The target is a DUF488 family protein from Bacilli: MIQKKRIYDQYLADSDGKRILVDRLWPRGVKKSDAHVDDWAKALAPSNGLRKAWHQGDIDYSRFAQDYQKELSESDDAQAYCQKLLDWESQGTVTLLYAAKNQEENHVLVLMDYLDQFNKETEK

The starting nanobody, numbered sequentially along the chain: EVQLVESGGGLVQAGGSLRLFCAASGFTSSPGIMAWLRQAPGKRREWVALISKSDLKLYADSVKDRFTISRDNAKNTVSLQMNSLKPEDTAIYFCARRLSVALWLWGQGTQVTVSS

This is the structural model for those sequences.
Amino acid sequence: MIQKKRIYDQYLADSDGKRILVDRLWPRGVKKSDAHVDDWAKALAPSNGLRKAWHQGDIDYSRFAQDYQKELSESDDAQAYCQKLLDWESQGTVTLLYAAKNQEENHVLVLMDYLDQFNKETEK
Amino acid sequence: EVQLVESGGGLVQAGGSLRLFCAASGFTSSPGIMAWLRQAPGKRREWVALISKSDLKLYADSVKDRFTISRDNAKNTVSLQMNSLKPEDTAIYFCARRLSVALWLWGQGTQVTVSS
Repeated sequence: MIQKKRIYDQYLADSDGKRILVDRLWPRGVKKSDAHVDDWAKALAPSNGLRKAWHQGDIDYSRFAQDYQKELSESDDAQAYCQKLLDWESQGTVTLLYAAKNQEENHVLVLMDYLDQFNKETEK
Repeated sequence: EVQLVESGGGLVQAGGSLRLFCAASGFTSSPGIMAWLRQAPGKRREWVALISKSDLKLYADSVKDRFTISRDNAKNTVSLQMNSLKPEDTAIYFCARRLSVALWLWGQGTQVTVSS
């Protein structure tokens, strides 16, 4: 199972499984020793340019989602991480960690949709 | 015609080391994602290591810190250095190259057997 959780929410050792940070920048106010992050997958985060365009209102969420999914598809590193996330999911729960406050419109929701499509398109 | 050919498998005692090699031929473009997978008898195939075009390296938890994937683009080879081998590492090891999102090309595989 792949789930999302804000990095500021409670760490649940028995249920969180693999905790993968998918932000490009380390979250403010979080010590690395306290974060229980198993891997920091920067390559899965949207580019700085795309993140800024979204946050400044230069593009809406629908356009952000399209451009972010295009970035994921065109990045060799992001594709390698997508494969790795599915491998971890086959062994248990994967929790995608992020800092964004908006829980209705964020890059992790887009990434989770992308991973669903990625899984359906892979050979297995 | 594209081919991947693995070599370097064999019998080794627990705690020993092996180095696997994968030679790629017939490809007209630079390699993308390359990987090593393994399949033990009666088990599904599992990912062991991946290497991206930019040299990002990702490993299965069970082999992390013991195995190292490397690429030599000039020779069109990928290798897997396997240290501190355990009996549970016994498997057929396959080299793989990603051709597209849904399509991987695999080699024939090479047997690695680790005795206790």

The structures and effects described here come from a prediction model rather than from measurement, and real binding may differ.

## Variant 1: S54N+L58F

Both replacements fall in the nanobody's CDR2. Ser54 hydrogen-bonds to the target's Asp77, while Leu58 rests on Ala80, Tyr81 and Lys84 of the same target helix. The modelled interaction gets much weaker, and the nanobody no longer has a reliable placement. Both new side chains are bulkier and may crowd the helix, though either could be responsible. The starting design remains the incumbent.

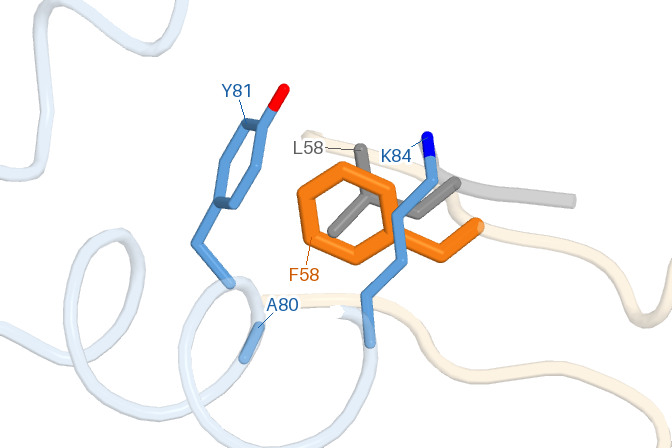
L58F beside the target's Ala80, Tyr81 and Lys84, with the old side chain in gray, the new one in orange and target residues in blue. In every panel, a dashed line is a polar contact in that particular model; the description keeps to bonds found in a majority of the models.

## Variant 2: S54F

This time Ser54 alone changes, trading the hydroxyl that bonds to the target's Asp77 for an aromatic ring. The result is a far weaker modelled interaction, with no dependable binding geometry. Phenylalanine's side chain cannot donate a hydrogen bond, and it probably makes a poor neighbour for a carboxylate. The replacement is dropped.

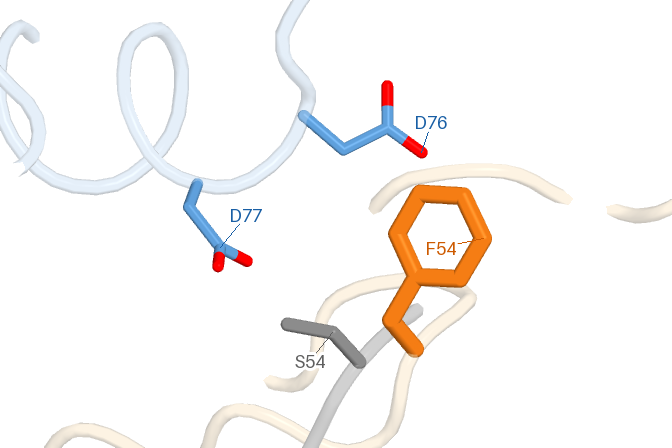
S54F near the target's Asp76 and Asp77.

## Variant 3: L56F+Y59R

In CDR2, Leu56 lies against the target's Asp77 and Tyr81, and Tyr59 makes a backbone hydrogen bond with the target's Lys84. Replacing both weakens the modelled interaction sharply and leaves the complex poorly defined. The ring may not fit where leucine did, or arginine may bring unwelcome positive charge near that lysine. The two effects cannot be separated, and neither replacement is kept.

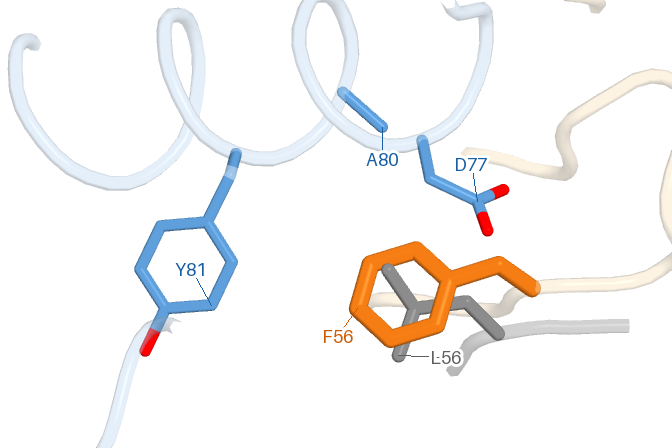
L56F with the target's Asp77, Ala80 and Tyr81.

## Variant 4: S54T+L56P

Ser54 and Leu56 both meet the target's Asp77, the first through a hydrogen bond and the second through packing that extends to Tyr81. With threonine and proline in their places, the modelled interaction is much weaker and the docking uncertain. Threonine retains a hydroxyl but adds a methyl group, while proline removes a backbone NH and could distort the CDR2 turn. The incumbent stays, and threonine's own effect remains unknown.

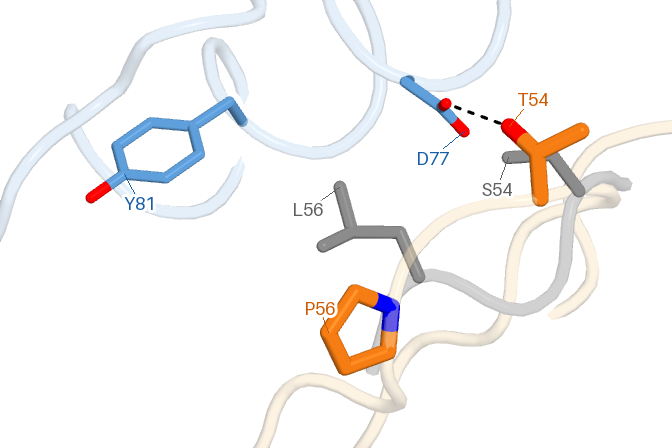
L56P and S54T next to the target's Asp77 and Tyr81.

## Variant 5: S54H

Histidine, a ring that can donate a hydrogen bond, replaces the serine bonded to the target's Asp77. The modelled interaction falls off steeply, and no convincing arrangement emerges. Since polar and nonpolar rings both do badly, I suspect that size and geometry matter here, with serine holding a donor at just the distance needed. Ser54 is retained.

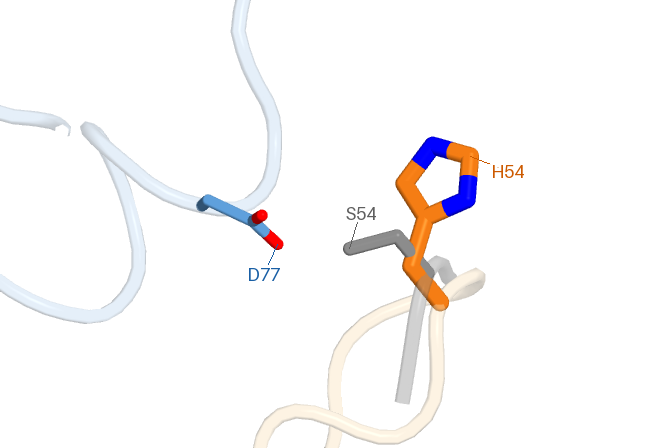
S54H alongside the target's Asp77.

## Variant 6: I33T

Ile33 in CDR1 sits on the target's Asp76, Gln79 and Ala80, and threonine is a smaller, polar substitute. The modelled interaction gets weaker. Thr33 forms hydrogen bonds with Asp76, involving both side-chain and backbone atoms, but the packing is gone. The nanobody's Arg98 also exchanges its hydrogen bond to Gln79 for a salt bridge with Asp76. These polar gains apparently fail to make up for the lost nonpolar cover over the helix, and isoleucine stays.

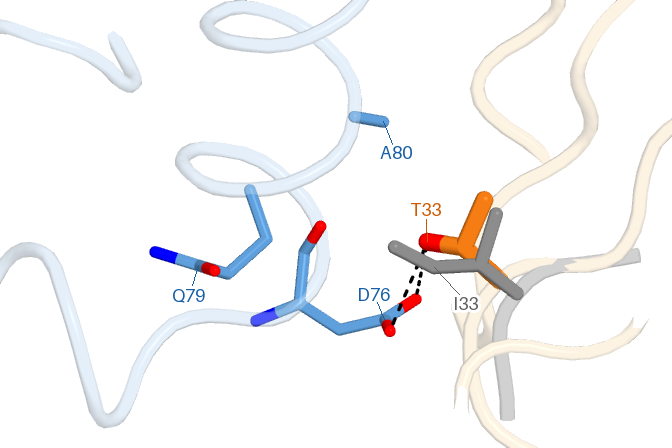
I33T with the target's Asp76, Gln79 and Ala80.

## Variant 7: R98N

Arg98 in CDR3 both hydrogen-bonds to the target's Gln79 and lies against it. Shortening it to asparagine makes the modelled interaction far weaker, and the nanobody's position becomes unclear. Asparagine is polar too, but probably lacks the reach, and it gives up a positive charge near an acidic stretch of the target. The incumbent is unchanged.

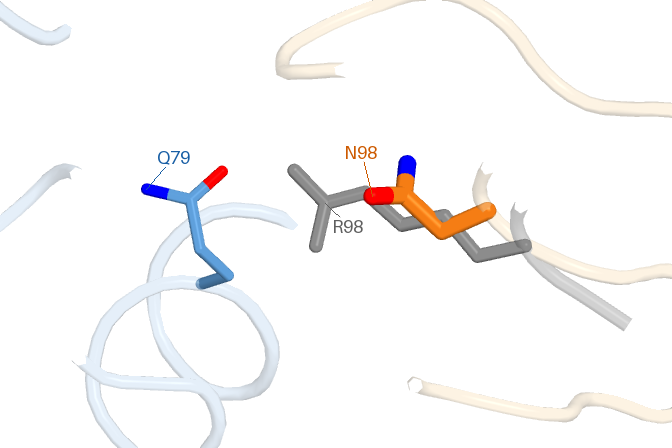
R98N near the target's Gln79.

## Variant 8: L56R

Here a long, charged side chain replaces Leu56, which covers the target's Asp77 and Tyr81. A large drop in the modelled interaction follows, with no trustworthy structure for the complex. Although arginine could in principle pair with the aspartate, the site seems to depend on leucine's compact nonpolar shape against the tyrosine. That reading also fits the paired phenylalanine and proline variants. Leu56 stays.

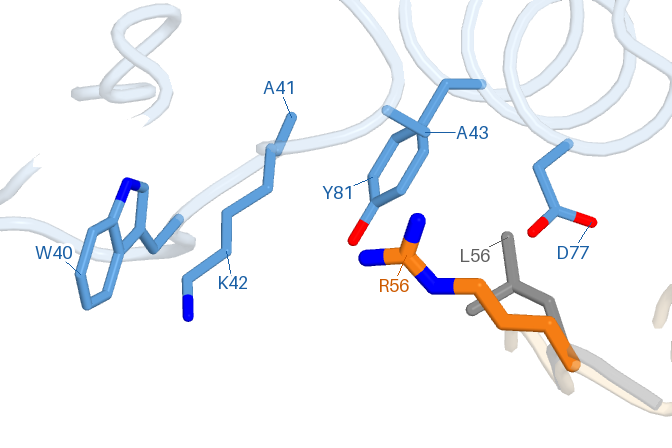
L56R, superimposed on the earlier design's pose, with the target's Trp40, Ala41, Lys42, Ala43, Asp77 and Tyr81.

## Variant 9: R98H

Histidine now takes the place of Arg98, the CDR3 partner of the target's Gln79. The modelled interaction is again much weaker, and the binding mode unresolved. Like asparagine, histidine is shorter than arginine and mostly neutral, so length, charge or both probably matter. Arginine is kept.

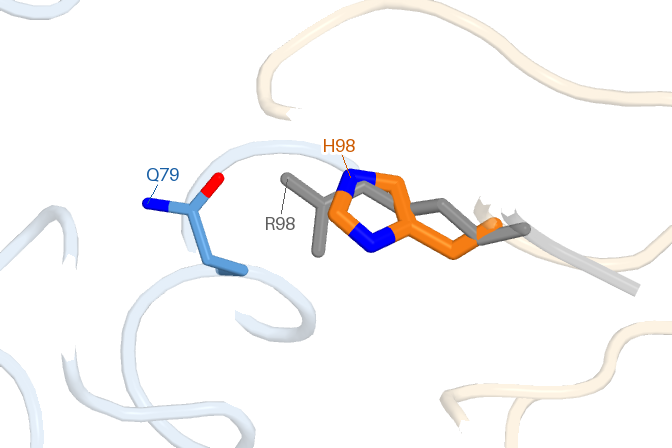
R98H beside the target's Gln79.

## Variant 10: L58W

Leu58, seated among the target's Ala80, Tyr81 and Lys84, becomes tryptophan. This weakens the modelled interaction greatly, and the nanobody finds no well-defined seat. Alanine's small side chain likely leaves a shallow hollow on the helix that suits leucine but cannot take an indole. The replacement is discarded.

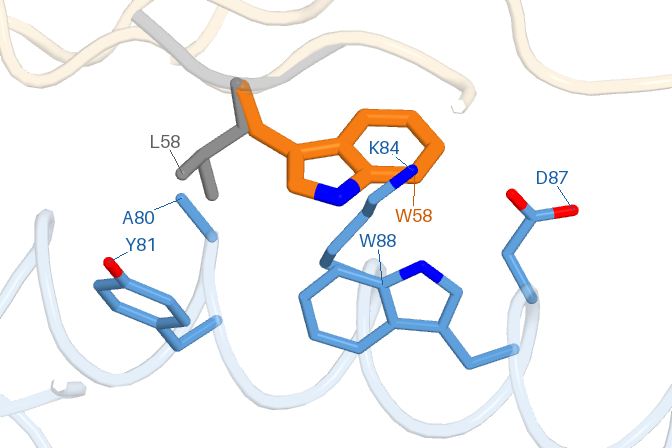
L58W, overlaid on the earlier design's pose, with the target's Ala80, Tyr81, Lys84, Asp87 and Trp88.

## Variant 11: L58K+L103F

Lysine replaces Leu58 on the target's Ala80, Tyr81 and Lys84, and phenylalanine replaces Leu103, a CDR3 residue with no consistent target contact. Together they give a far weaker modelled interaction and an unreliable complex. My suspicion falls on the lysine, which puts a positive charge on a nonpolar patch beside Lys84, but Phe103 may contribute. The starting design is still the incumbent.

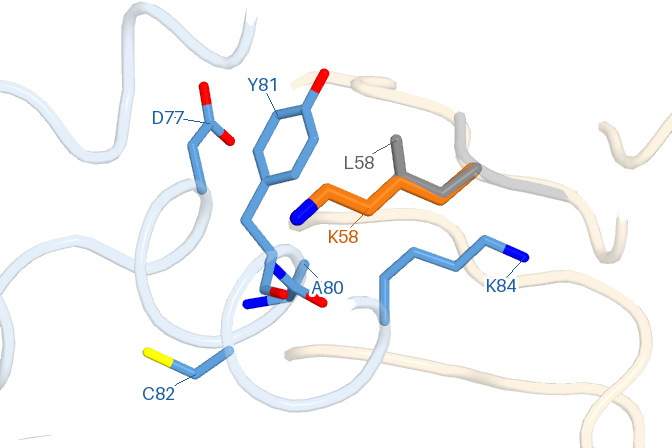
L58K, placed on the earlier design's pose, with the target's Asp77, Ala80, Tyr81, Cys82 and Lys84.

## Variant 12: V101T

Val101 in CDR3 touches the target's Phe118 and Glu121, near its C terminus. Threonine has almost the same shape, with a hydroxyl in place of one methyl. The modelled interaction gets stronger. Thr101 itself makes no persistent contact, but the nanobody's Arg98 moves its packing from Gln79 to Phe118. The benefit may therefore be indirect, with a more polar residue 101 favouring solvent and leaving the ring to arginine. This variant becomes the incumbent.

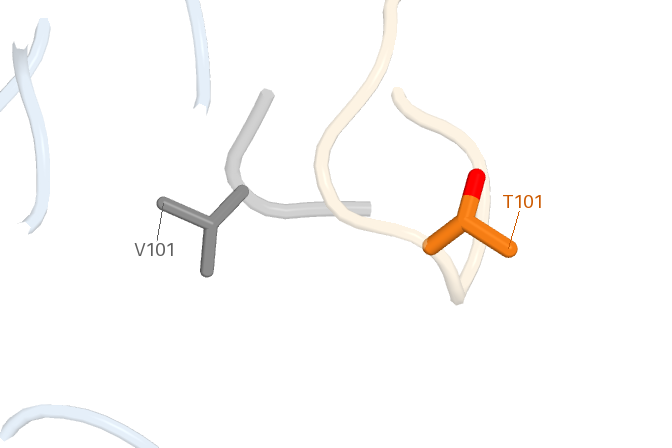
V101T, with the previous binder overlaid on the variant's pose and no target residue near enough to draw.

## Variant 13: I33V

On the Thr101 background, Ile33 is trimmed by one carbon where it meets the target's Asp76, Gln79 and Ala80. A stronger modelled interaction results. Val33 keeps all three packing contacts and adds a backbone hydrogen bond with Asp76. The smaller side chain plausibly lets CDR1 settle closer while, unlike threonine, remaining wholly nonpolar. The incumbent now carries I33V+V101T.

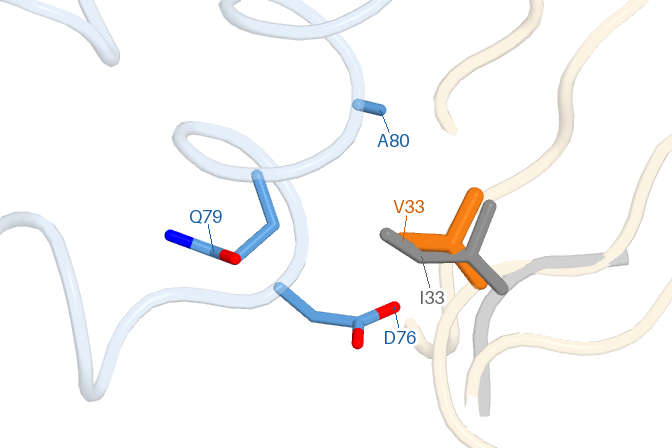
I33V against the target's Asp76, Gln79 and Ala80.

## Variant 14: L103T

In the incumbent, Leu103 of CDR3 leans on Lys124, the target's last residue. Changing it to threonine leaves the modelled interaction essentially unchanged. Thr103 has no regular partner, which suggests that the contact with a probably mobile chain end is worth little. The replacement is not adopted.

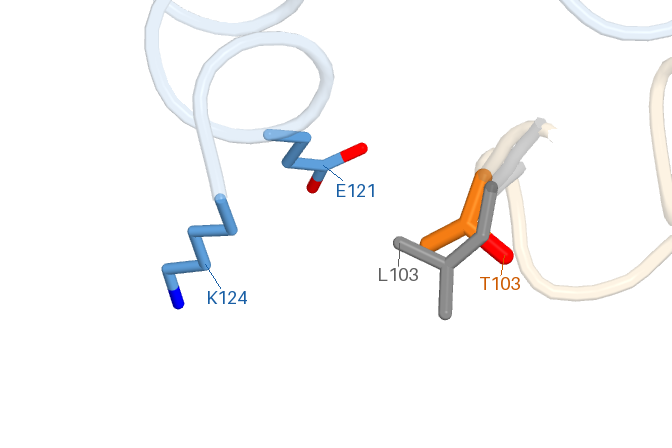
L103T with the target's Glu121 and Lys124.

## Variant 15: V33L

Leucine, which branches farther from the backbone, replaces Val33, with its backbone bond to the target's Asp76 and its packing on Asp76, Gln79 and Ala80. The modelled interaction weakens. Leu33 preserves the hydrogen bond but packs only against Gln79 and Ala80, and the nanobody's Trp104 loses its packing with the target's Gln83. The longer side chain may shift the nanobody on the helix, so that the cost spreads to CDR3. Valine stays.

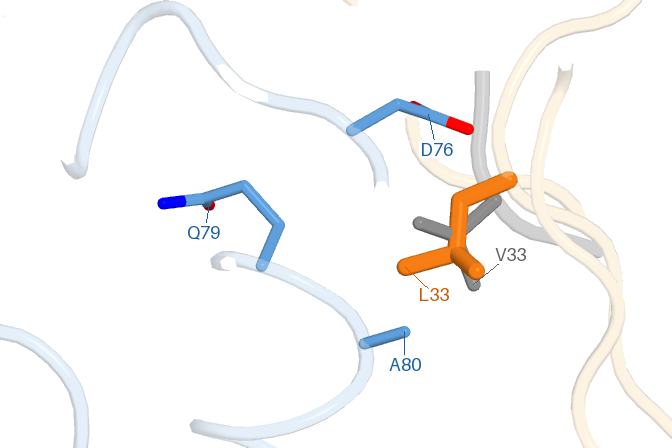
V33L next to the target's Asp76, Gln79 and Ala80.

## Variant 16: V33H+W104H

Histidines replace both Val33, over the target's Asp76, Gln79 and Ala80, and Trp104 in CDR3, which lies against and hydrogen-bonds to the target's Gln83. The modelled interaction becomes much weaker, with no settled orientation. A polar ring would run against the apparent preference at position 33, and histidine offers less surface than tryptophan at 104, but the loss cannot be apportioned. The incumbent holds.

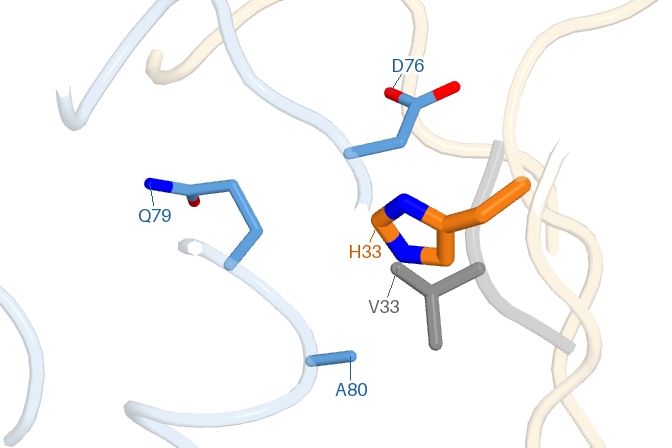
V33H with the target's Asp76, Gln79 and Ala80.

## Variant 17: D55G

Asp55 lies between Ser54 and Leu56 in CDR2 but has no lasting contact with the target. With glycine there, the modelled interaction stays about the same. Gly55 makes no steady contact either, so this side chain probably points away and contributes little. Aspartate is retained.

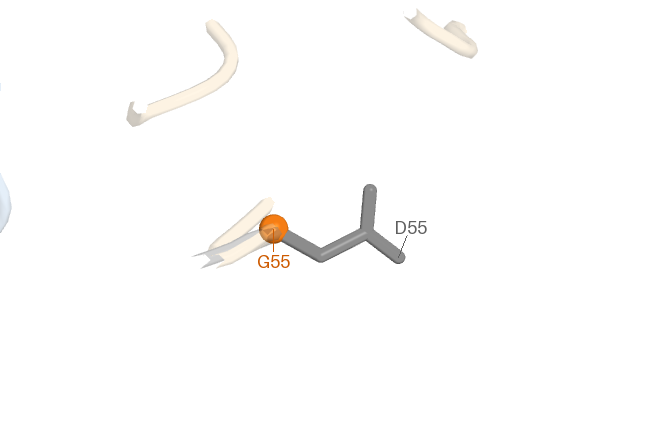
D55G, with no target residue close enough to show.

## Variant 18: P31G+L103T

Pro31 in CDR1, which has no regular target contact, becomes glycine, while Leu103, resting on the target's Lys124, becomes threonine. The pair strengthens the modelled interaction. Neither new residue holds a contact of its own. Instead, the nanobody's Arg98 gains hydrogen bonds to the target's Phe118 backbone and Asn119, and its Trp104 also bonds to Asn119.

L103T alone made little difference on this background, which implicates glycine, either by itself or together with threonine. A more flexible CDR1 might let the neighbouring CDR3 adjust, though the contacts do not establish that. Both replacements are carried forward.

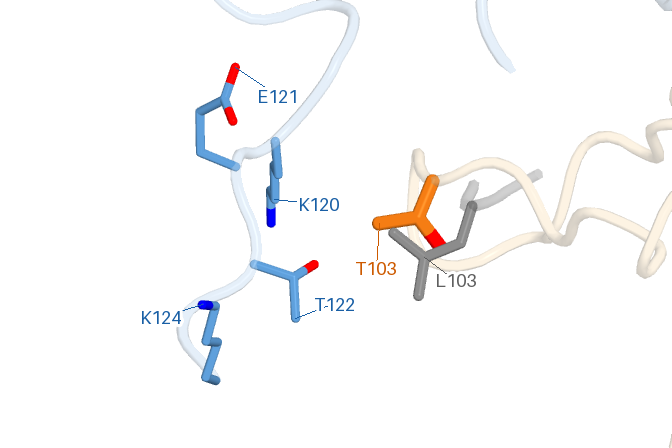
L103T near the target's Lys120, Glu121, Thr122 and Lys124.

## What this target wants

The best design overall carries P31G+I33V+V101T+L103T. Its modelled interaction is much stronger than the starting design's, and its interface is predicted with confidence.

Its sequence is: EVQLVESGGGLVQAGGSLRLFCAASGFTSSGGVMAWLRQAPGKRREWVALISKSDLKLYADSVKDRFTISRDNAKNTVSLQMNSLKPEDTAIYFCARRLSTATWLWGQGTQVTVSS

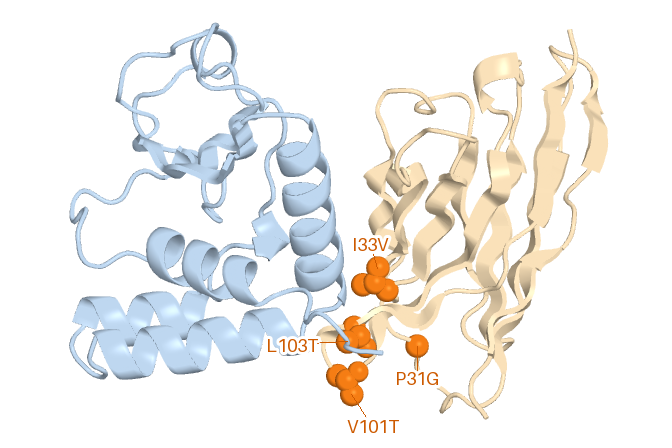
The final complex, with the target in pale blue, the nanobody in pale orange and side chains that differ from the start as orange spheres.

The predictions favour a close fit along the target helix from Asp76 to Asp87. At the acidic end, the nanobody's Ser52 and Ser54 hydrogen-bond to Asp77, and Lys53 makes a backbone bond with Asp76. Position 54 appears to need a small donor, and position 33 a small, branched, nonpolar side chain, with valine the best of those tried.

Farther along, the predictions favour keeping the nanobody's Leu56 and Leu58 over the target's Tyr81 and its neighbours. The nanobody's Leu50 and Trp47 extend the packing across Gln83, Lys84 and Asp87, Tyr59 makes a backbone bond with Lys84, and Asp61 forms a salt bridge with the target's Lys18, although these contacts were not tested individually.

In CDR3, the long, positively charged Arg98 and the broad ring of Trp104 engage the target's Phe118 and Asn119, with the tryptophan also holding Gln83. Threonine is preferred to valine at 101, while positions 55 and 103 tolerate smaller residues.

The predictions argue against rings at 54, added bulk or charge at 56 and 58, polar or longer side chains at 33, and shortening Arg98. They favour preserving the CDR2 contacts and making modest changes in CDR1 and CDR3, where even residues that end up off the interface can help.